Designing a minibinder for Treponema pallidum CheY

Target, chemotaxis protein CheY: MISKQDFPTINDRVPAGQKPNGAPYRVLVVDDSMFVSKQIGQILTSEGYEVADTAVDGVDGVEKYKAMSPGVDLVTMDITMPKMDGITALEKILEFDKNAKVVIISALGKEELVKKALLLGAKNYIVKPLDRKKVLERIASVLK

Starting binder: MKKLLKKLLRRLREILEDMKIMIRILKKKGKASPERIKRIVEFFAEQAEREIKKFLEEMKREKKQ

A model of the two together, with the target as the first chain:
Amino acid sequence: MISKQDFPTINDRVPAGQKPNGAPYRVLVVDDSMFVSKQIGQILTSEGYEVADTAVDGVDGVEKYKAMSPGVDLVTMDITMPKMDGITALEKILEFDKNAKVVIISALGKEELVKKALLLGAKNYIVKPLDRKKVLERIASVLK
Amino acid sequence: MKKLLKKLLRRLREILEDMKIMIRILKKKGKASPERIKRIVEFFAEQAEREIKKFLEEMKREKKQ
């Protein structure tokens, strides 16, 4: 069915998105763009992560994090969203759960927002455009 | 050539000072874990890399002219 004879080792390795017990890490994706949310979701599921839910703005993201806690292992958070921007959502999630693992996603040219997020306690950052390798690397580094 | 190099050096110094300020803020608040320092250093290293790339591209343009 599928010809993978050049790279057979893919079948031997545990996907980065799985915990040692085989259950997937569960990710909440917060982004106001359906295209970006789908892109992140496809990258994550390709490595065995589970997208627990998606949220369309900061208010939605905070509410869903709280409702699913402690069932969310990581949040990806766009820092420029309508209604409640990603910085505000980051603050509220960390107020609720000081151990929350939030990886912010930023447009190029928003370095001051990335600095602020890192000072507030974001665990990592990703700059658009989204590169599959970089996204997975930065997320895995937070989950070890 | 001289103008471009002076601009790069100024930008790199600004990046370094910003990084040092952020690390000092975290240290003063008792929040400067190795993991947080690593993320800050990585962020500023990427900014410096972008400035160096801009400089190299500008040098290529001046060489062709």

All structures and changes in binding described here come from computation, not measurement.

Problem 1. The starting binder is the first reference. This candidate changes E to R at position 17, R to Q at 36, I to V at 37 and E to L at 62. Only R36, on helix 2, has steady contacts, hydrogen-bonding to the backbone of target L118 and L119. Is the candidate predicted to bind better?

Solution. No, worse. Q36 bonds to the backbone of target L118 and A122, while binder M22 and I40 gain contact with L118. Losing arginine may be responsible, but the substitutions cannot be separated.

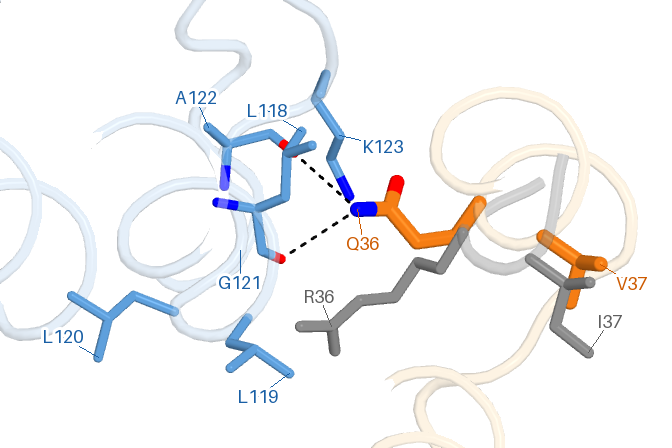
R to Q at 36 and I to V at 37 near target L118, L119 and A122, with old side chains gray, new ones orange and target residues blue. Only one of the repeated predictions is pictured each time, with dashes for its possible hydrogen bonds; the text goes by what most predictions agree on, which may be fewer bonds.

Problem 2. Binder L26, on helix 1, rests against target L119. Does L to F at position 26 favour or disfavour predicted binding?

Solution. It disfavours it. No reliable bound structure emerges, so it is only a guess that the ring is too bulky.

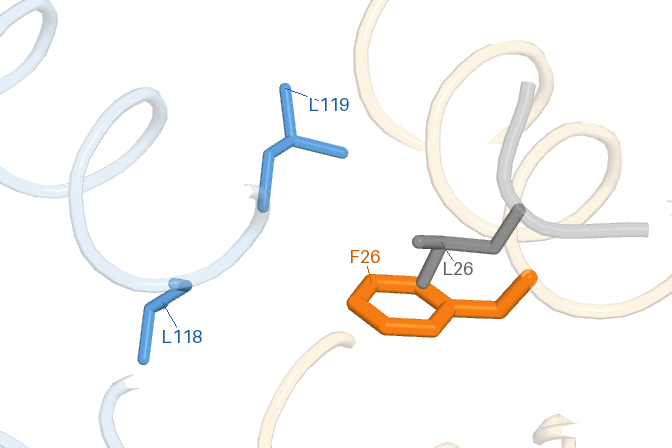
L to F at 26, with target L118 and L119.

Problem 3. This candidate changes R to S at position 36, E to L at 46 and Q to N at 47, all on helix 2. R36 holds the target backbone, E46 bonds to target Y125 and R138, and Q47 touches target E111. Is it a poorer predicted binder than the reference?

Solution. Yes, far poorer. Its placement is uncertain. Disturbing several polar contacts at once probably explains the loss.

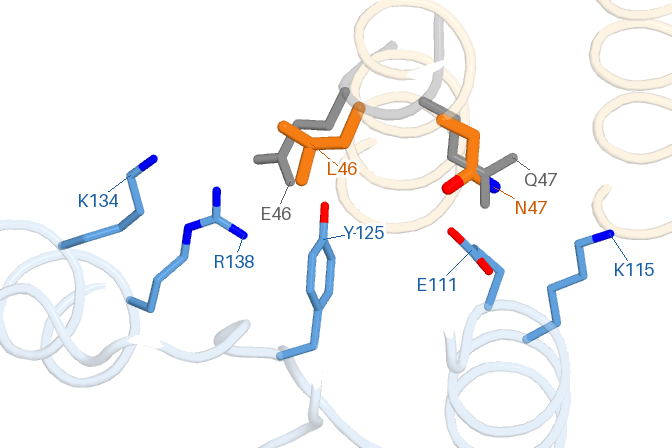
E to L at 46 and Q to N at 47, with target E111, Y125 and R138.

Problem 4. Binder R39, on helix 2, hydrogen-bonds to the target's K123 backbone and S141, and touches its N124. Would R to F at position 39 strengthen the modelled grip?

Solution. No, it weakens it. The complex cannot be modelled confidently. Phenylalanine's side chain cannot make those hydrogen bonds, and may fit too poorly to compensate.

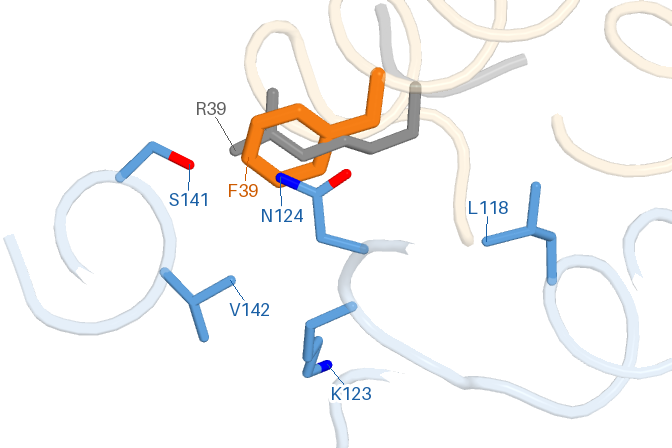
R to F at 39, with target K123, N124 and S141.

Problem 5. Binder F44, on helix 2, lies against target K115. Does F to S at position 44 hurt predicted binding?

Solution. No, it helps, and this candidate becomes the reference. S44 makes no lasting contact, but binder M22 now reaches target L118. Removing the ring may let neighbouring side chains settle closer.

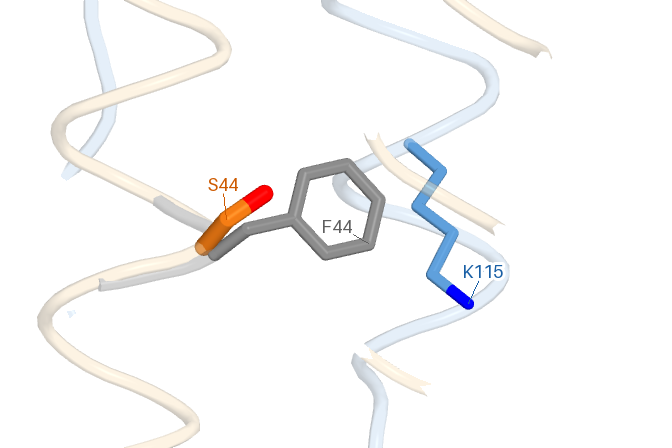
F to S at 44, with target K115.

Problem 6. Binder I25, on helix 1, leans on target L119. Characterise the predicted outcome of I to F at position 25.

Solution. Binding is probably impaired. F25 still meets target L119, but binder M22 loses target L118, suggesting that the larger ring props the helix away.

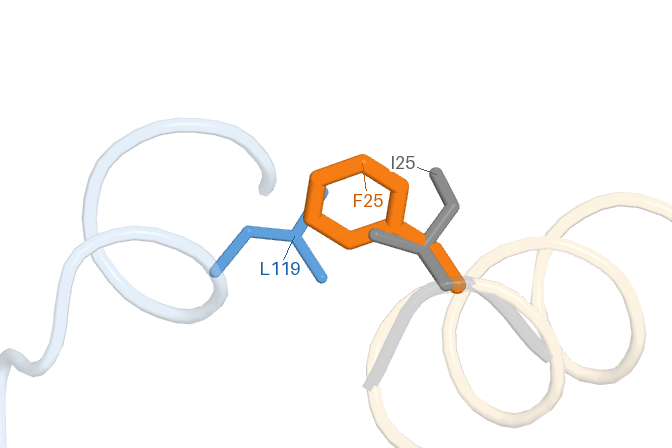
I to F at 25, with target L119.

Problem 7. Binder R36 bonds to the backbone of target L118 and L119. Is binding expected to improve with R to L at position 36?

Solution. No, it is far worse. L36 only grazes target L118 and A122. Binder R39 loses its hydrogen bonds and approaches the similarly charged target R138, while binder E42 trades a backbone bond with target Y125 for a salt bridge with R138. Arginine's hydrogen bonds, which leucine cannot supply, appear to position this stretch of helix.

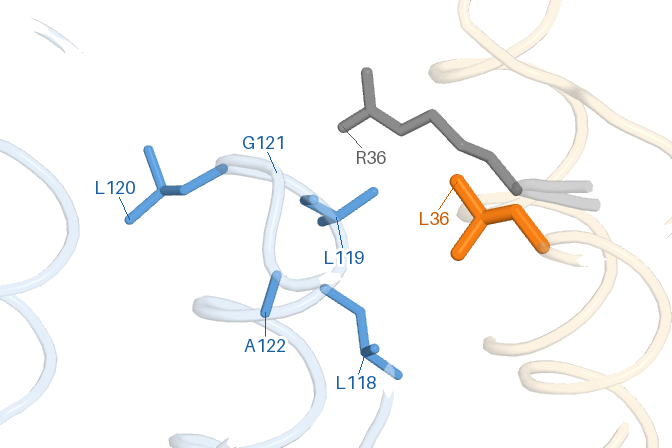
R to L at 36, with target L118, L119 and A122.

Problem 8. Binder R39 lies against target K123 and N124, bonding to the K123 backbone and to target S141. Does R to L at position 39 favour or disfavour computed binding?

Solution. It favours it, giving a new reference. L39 nestles among target L118, K123, N124 and Y125, though binder E42 loses its backbone bond with Y125. Nonpolar packing apparently outweighs the lost bonds, provided the shape fits as phenylalanine's presumably does not.

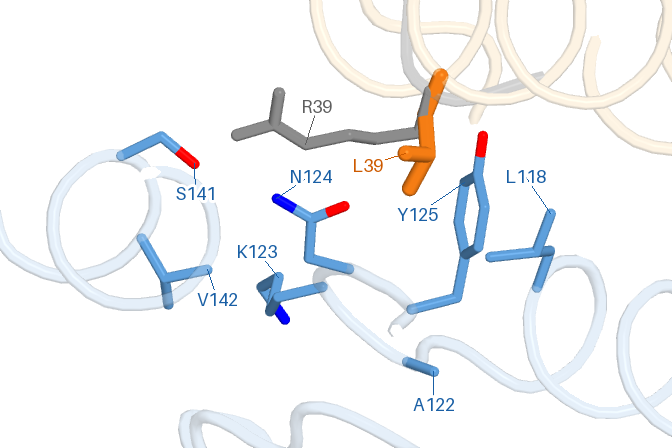
R to L at 39, with target L118, K123, N124 and Y125.

Problem 9. This candidate changes K to Y at position 3, Q to T at 47, K to V at 54 and L to E at 56. Only Q47 steadily touches the target, at E111. Is it a poorer predicted binder than the reference?

Solution. No, it is slightly better, and all four substitutions carry forward. T47 still touches target E111 and the others make no steady contact, so the contacts leave the gain unexplained.

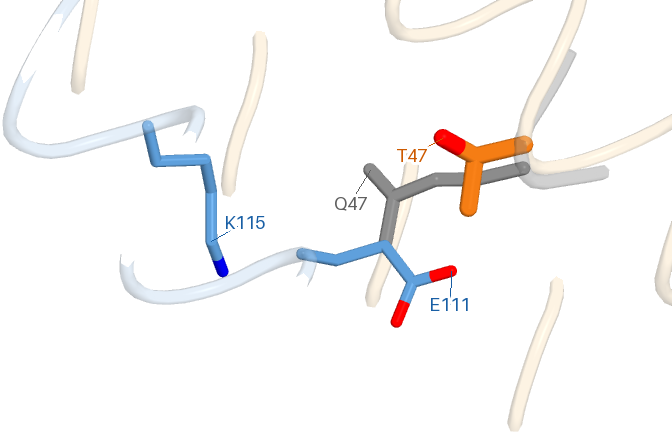
Q to T at 47, with target E111 and K115.

Problem 10. Binder T47 sits against target E111. Would T to A at position 47 strengthen the predicted grip?

Solution. No, it weakens it. A47 loses that contact, and binder R50 parts from target L108. Alanine is probably too short to fill the space.

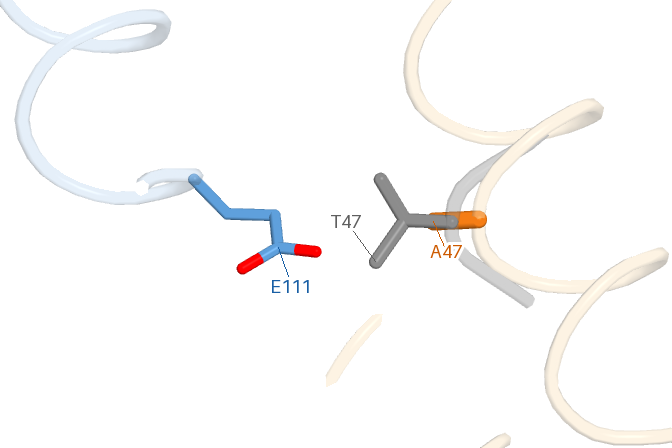
T to A at 47, with target E111.

Problem 11. This candidate changes F to Y at position 43, E to Y at 46 and R to K at 50, all on helix 2. F43 contacts target E111, V114, K115, L118 and Y125. E46 bonds to target Y125 and R138, while R50 pairs with target E111 and touches L108. Do the substitutions hurt predicted binding?

Solution. No, it is essentially unchanged, and the reference stays. Y43 keeps the packing but loses a backbone bond with target Y125, Y46 touches only target V127, and K50 retains just the salt bridge. New packing may offset the losses.

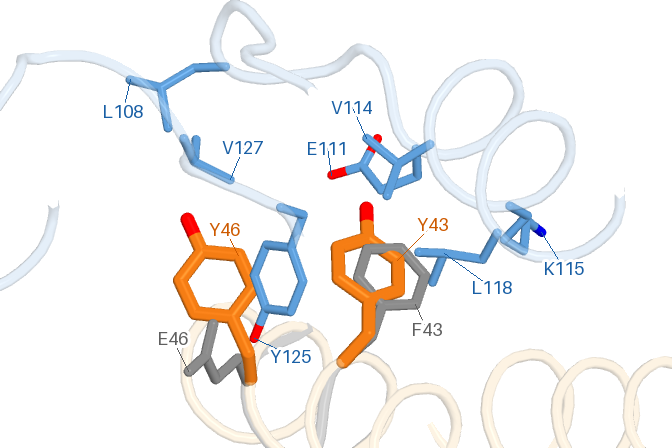
F to Y at 43 and E to Y at 46, with target V114, L118, Y125 and V127.

Problem 12. Binder D18, on helix 1, forms a salt bridge with target K115 but lies near the negative target E112. Characterise the predicted outcome of D to S at position 18.

Solution. Binding is about the same, and D18 stays. S18 hydrogen-bonds to target K115, and binder R50 leaves target L108. Giving up both an attraction and a repulsion may roughly cancel out.

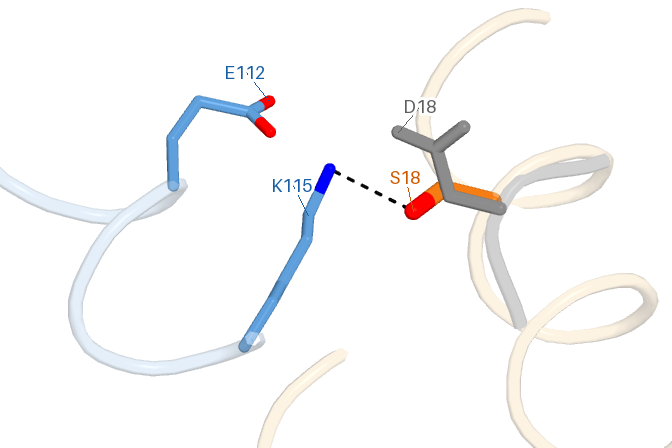
D to S at 18, with target E112 and K115.

Problem 13. This candidate changes S to T at position 33 in the loop, plus E to Q at 42 and K to L at 63 on helix 2. E42 brushes target Y125, and the others lack steady contacts. Is it predicted to bind better?

Solution. Yes, better, and it becomes the reference. Q42 lightly touches target N124, Y125 and R138, while T33 and L63 make no lasting contact. Binder R50 loses target L108, so that contact seems dispensable. Nothing here clearly explains the gain.

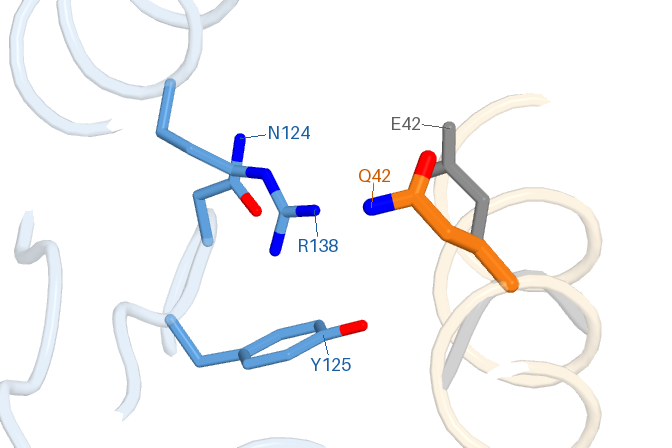
E to Q at 42, with target N124, Y125 and R138.

Problem 14. This candidate changes D to T at position 18, K to E at 31 and E to D at 46. D18 pairs with target K115, loop residue K31 has no steady partner, and E46 engages target Y125 and R138. Does the combination favour or disfavour predicted binding?

Solution. Neither, it seems, so the reference stands. D46 keeps both partners, T18 skims target K115, and E31 stays free. Binder Q42 engages target N124 and R138 more closely, while binder L39 loses its packing and F43 its backbone bond with target Y125. These shifts may balance.

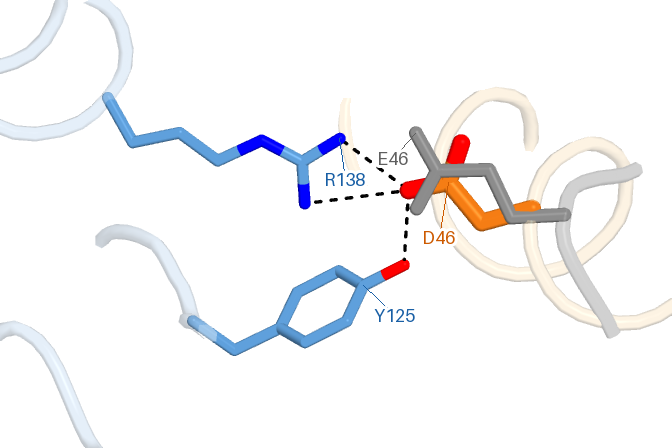
E to D at 46, with target Y125 and R138.

Problem 15. Binder R36 still holds the backbone of target L118 and L119. Does R to Y at position 36 make a poorer predicted binder than the reference?

Solution. Yes, a poorer one. Y36 bonds instead to the backbone of target G121 and A122, and touches G121 and K123. Binder K29 and I40 gain contacts, but M22 loses target L118 and F43 loses its backbone bond with target Y125. The relocated hydrogen bonds apparently cannot replace arginine's.

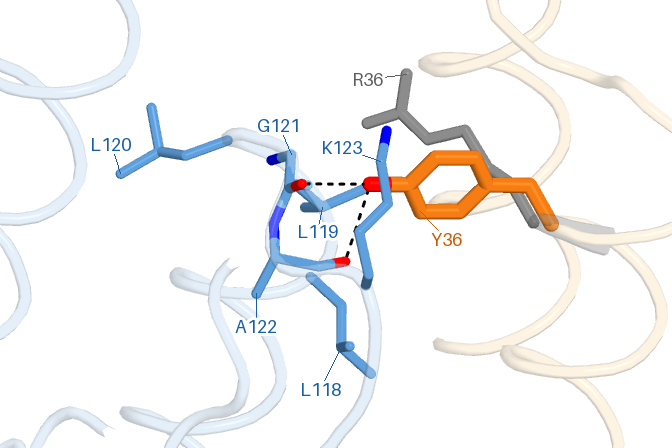
R to Y at 36, with target L118 through K123.

The best design is candidate 13, predicted to bind far better than the start. It carries Y3, T33, L39, Q42, S44, T47, V54, E56 and L63.

Final binder: MKYLLKKLLRRLREILEDMKIMIRILKKKGKATPERIKLIVQFSAETAEREIKVFEEEMKRELKQ

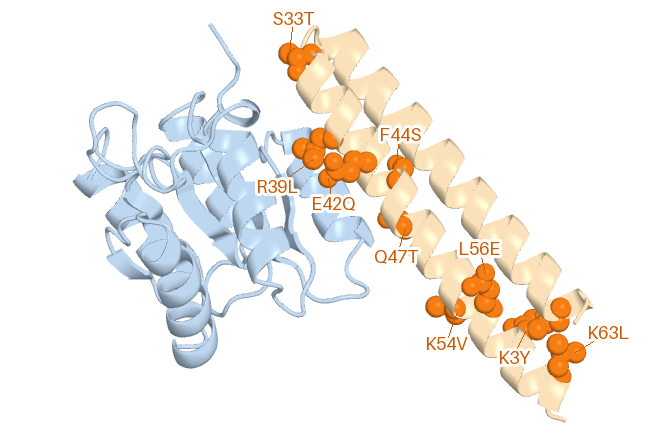
The final complex, with the target pale blue, the binder pale orange and side chains that differ from the start as orange spheres.

Against this target, the predictions favour a nonpolar centre of binder M22, I25, L26, L39 and F43, covering target K115, L118, L119 and Y125. They prefer leucine at 39 and small serine at 44, and argue against phenylalanine at 26, 39, 44 and probably 25.

Around that centre, they favour arginine at binder position 36 to hold the target backbone, as every candidate replacing it fares worse. Threonine is preferred over alanine at 47. Binder D18, E46 and R50 complement target K115, R138 and E111 respectively, but these positions appear more forgiving, with serine tolerated at 18 and some substitutions at 46 and 50 tolerated in combination with others.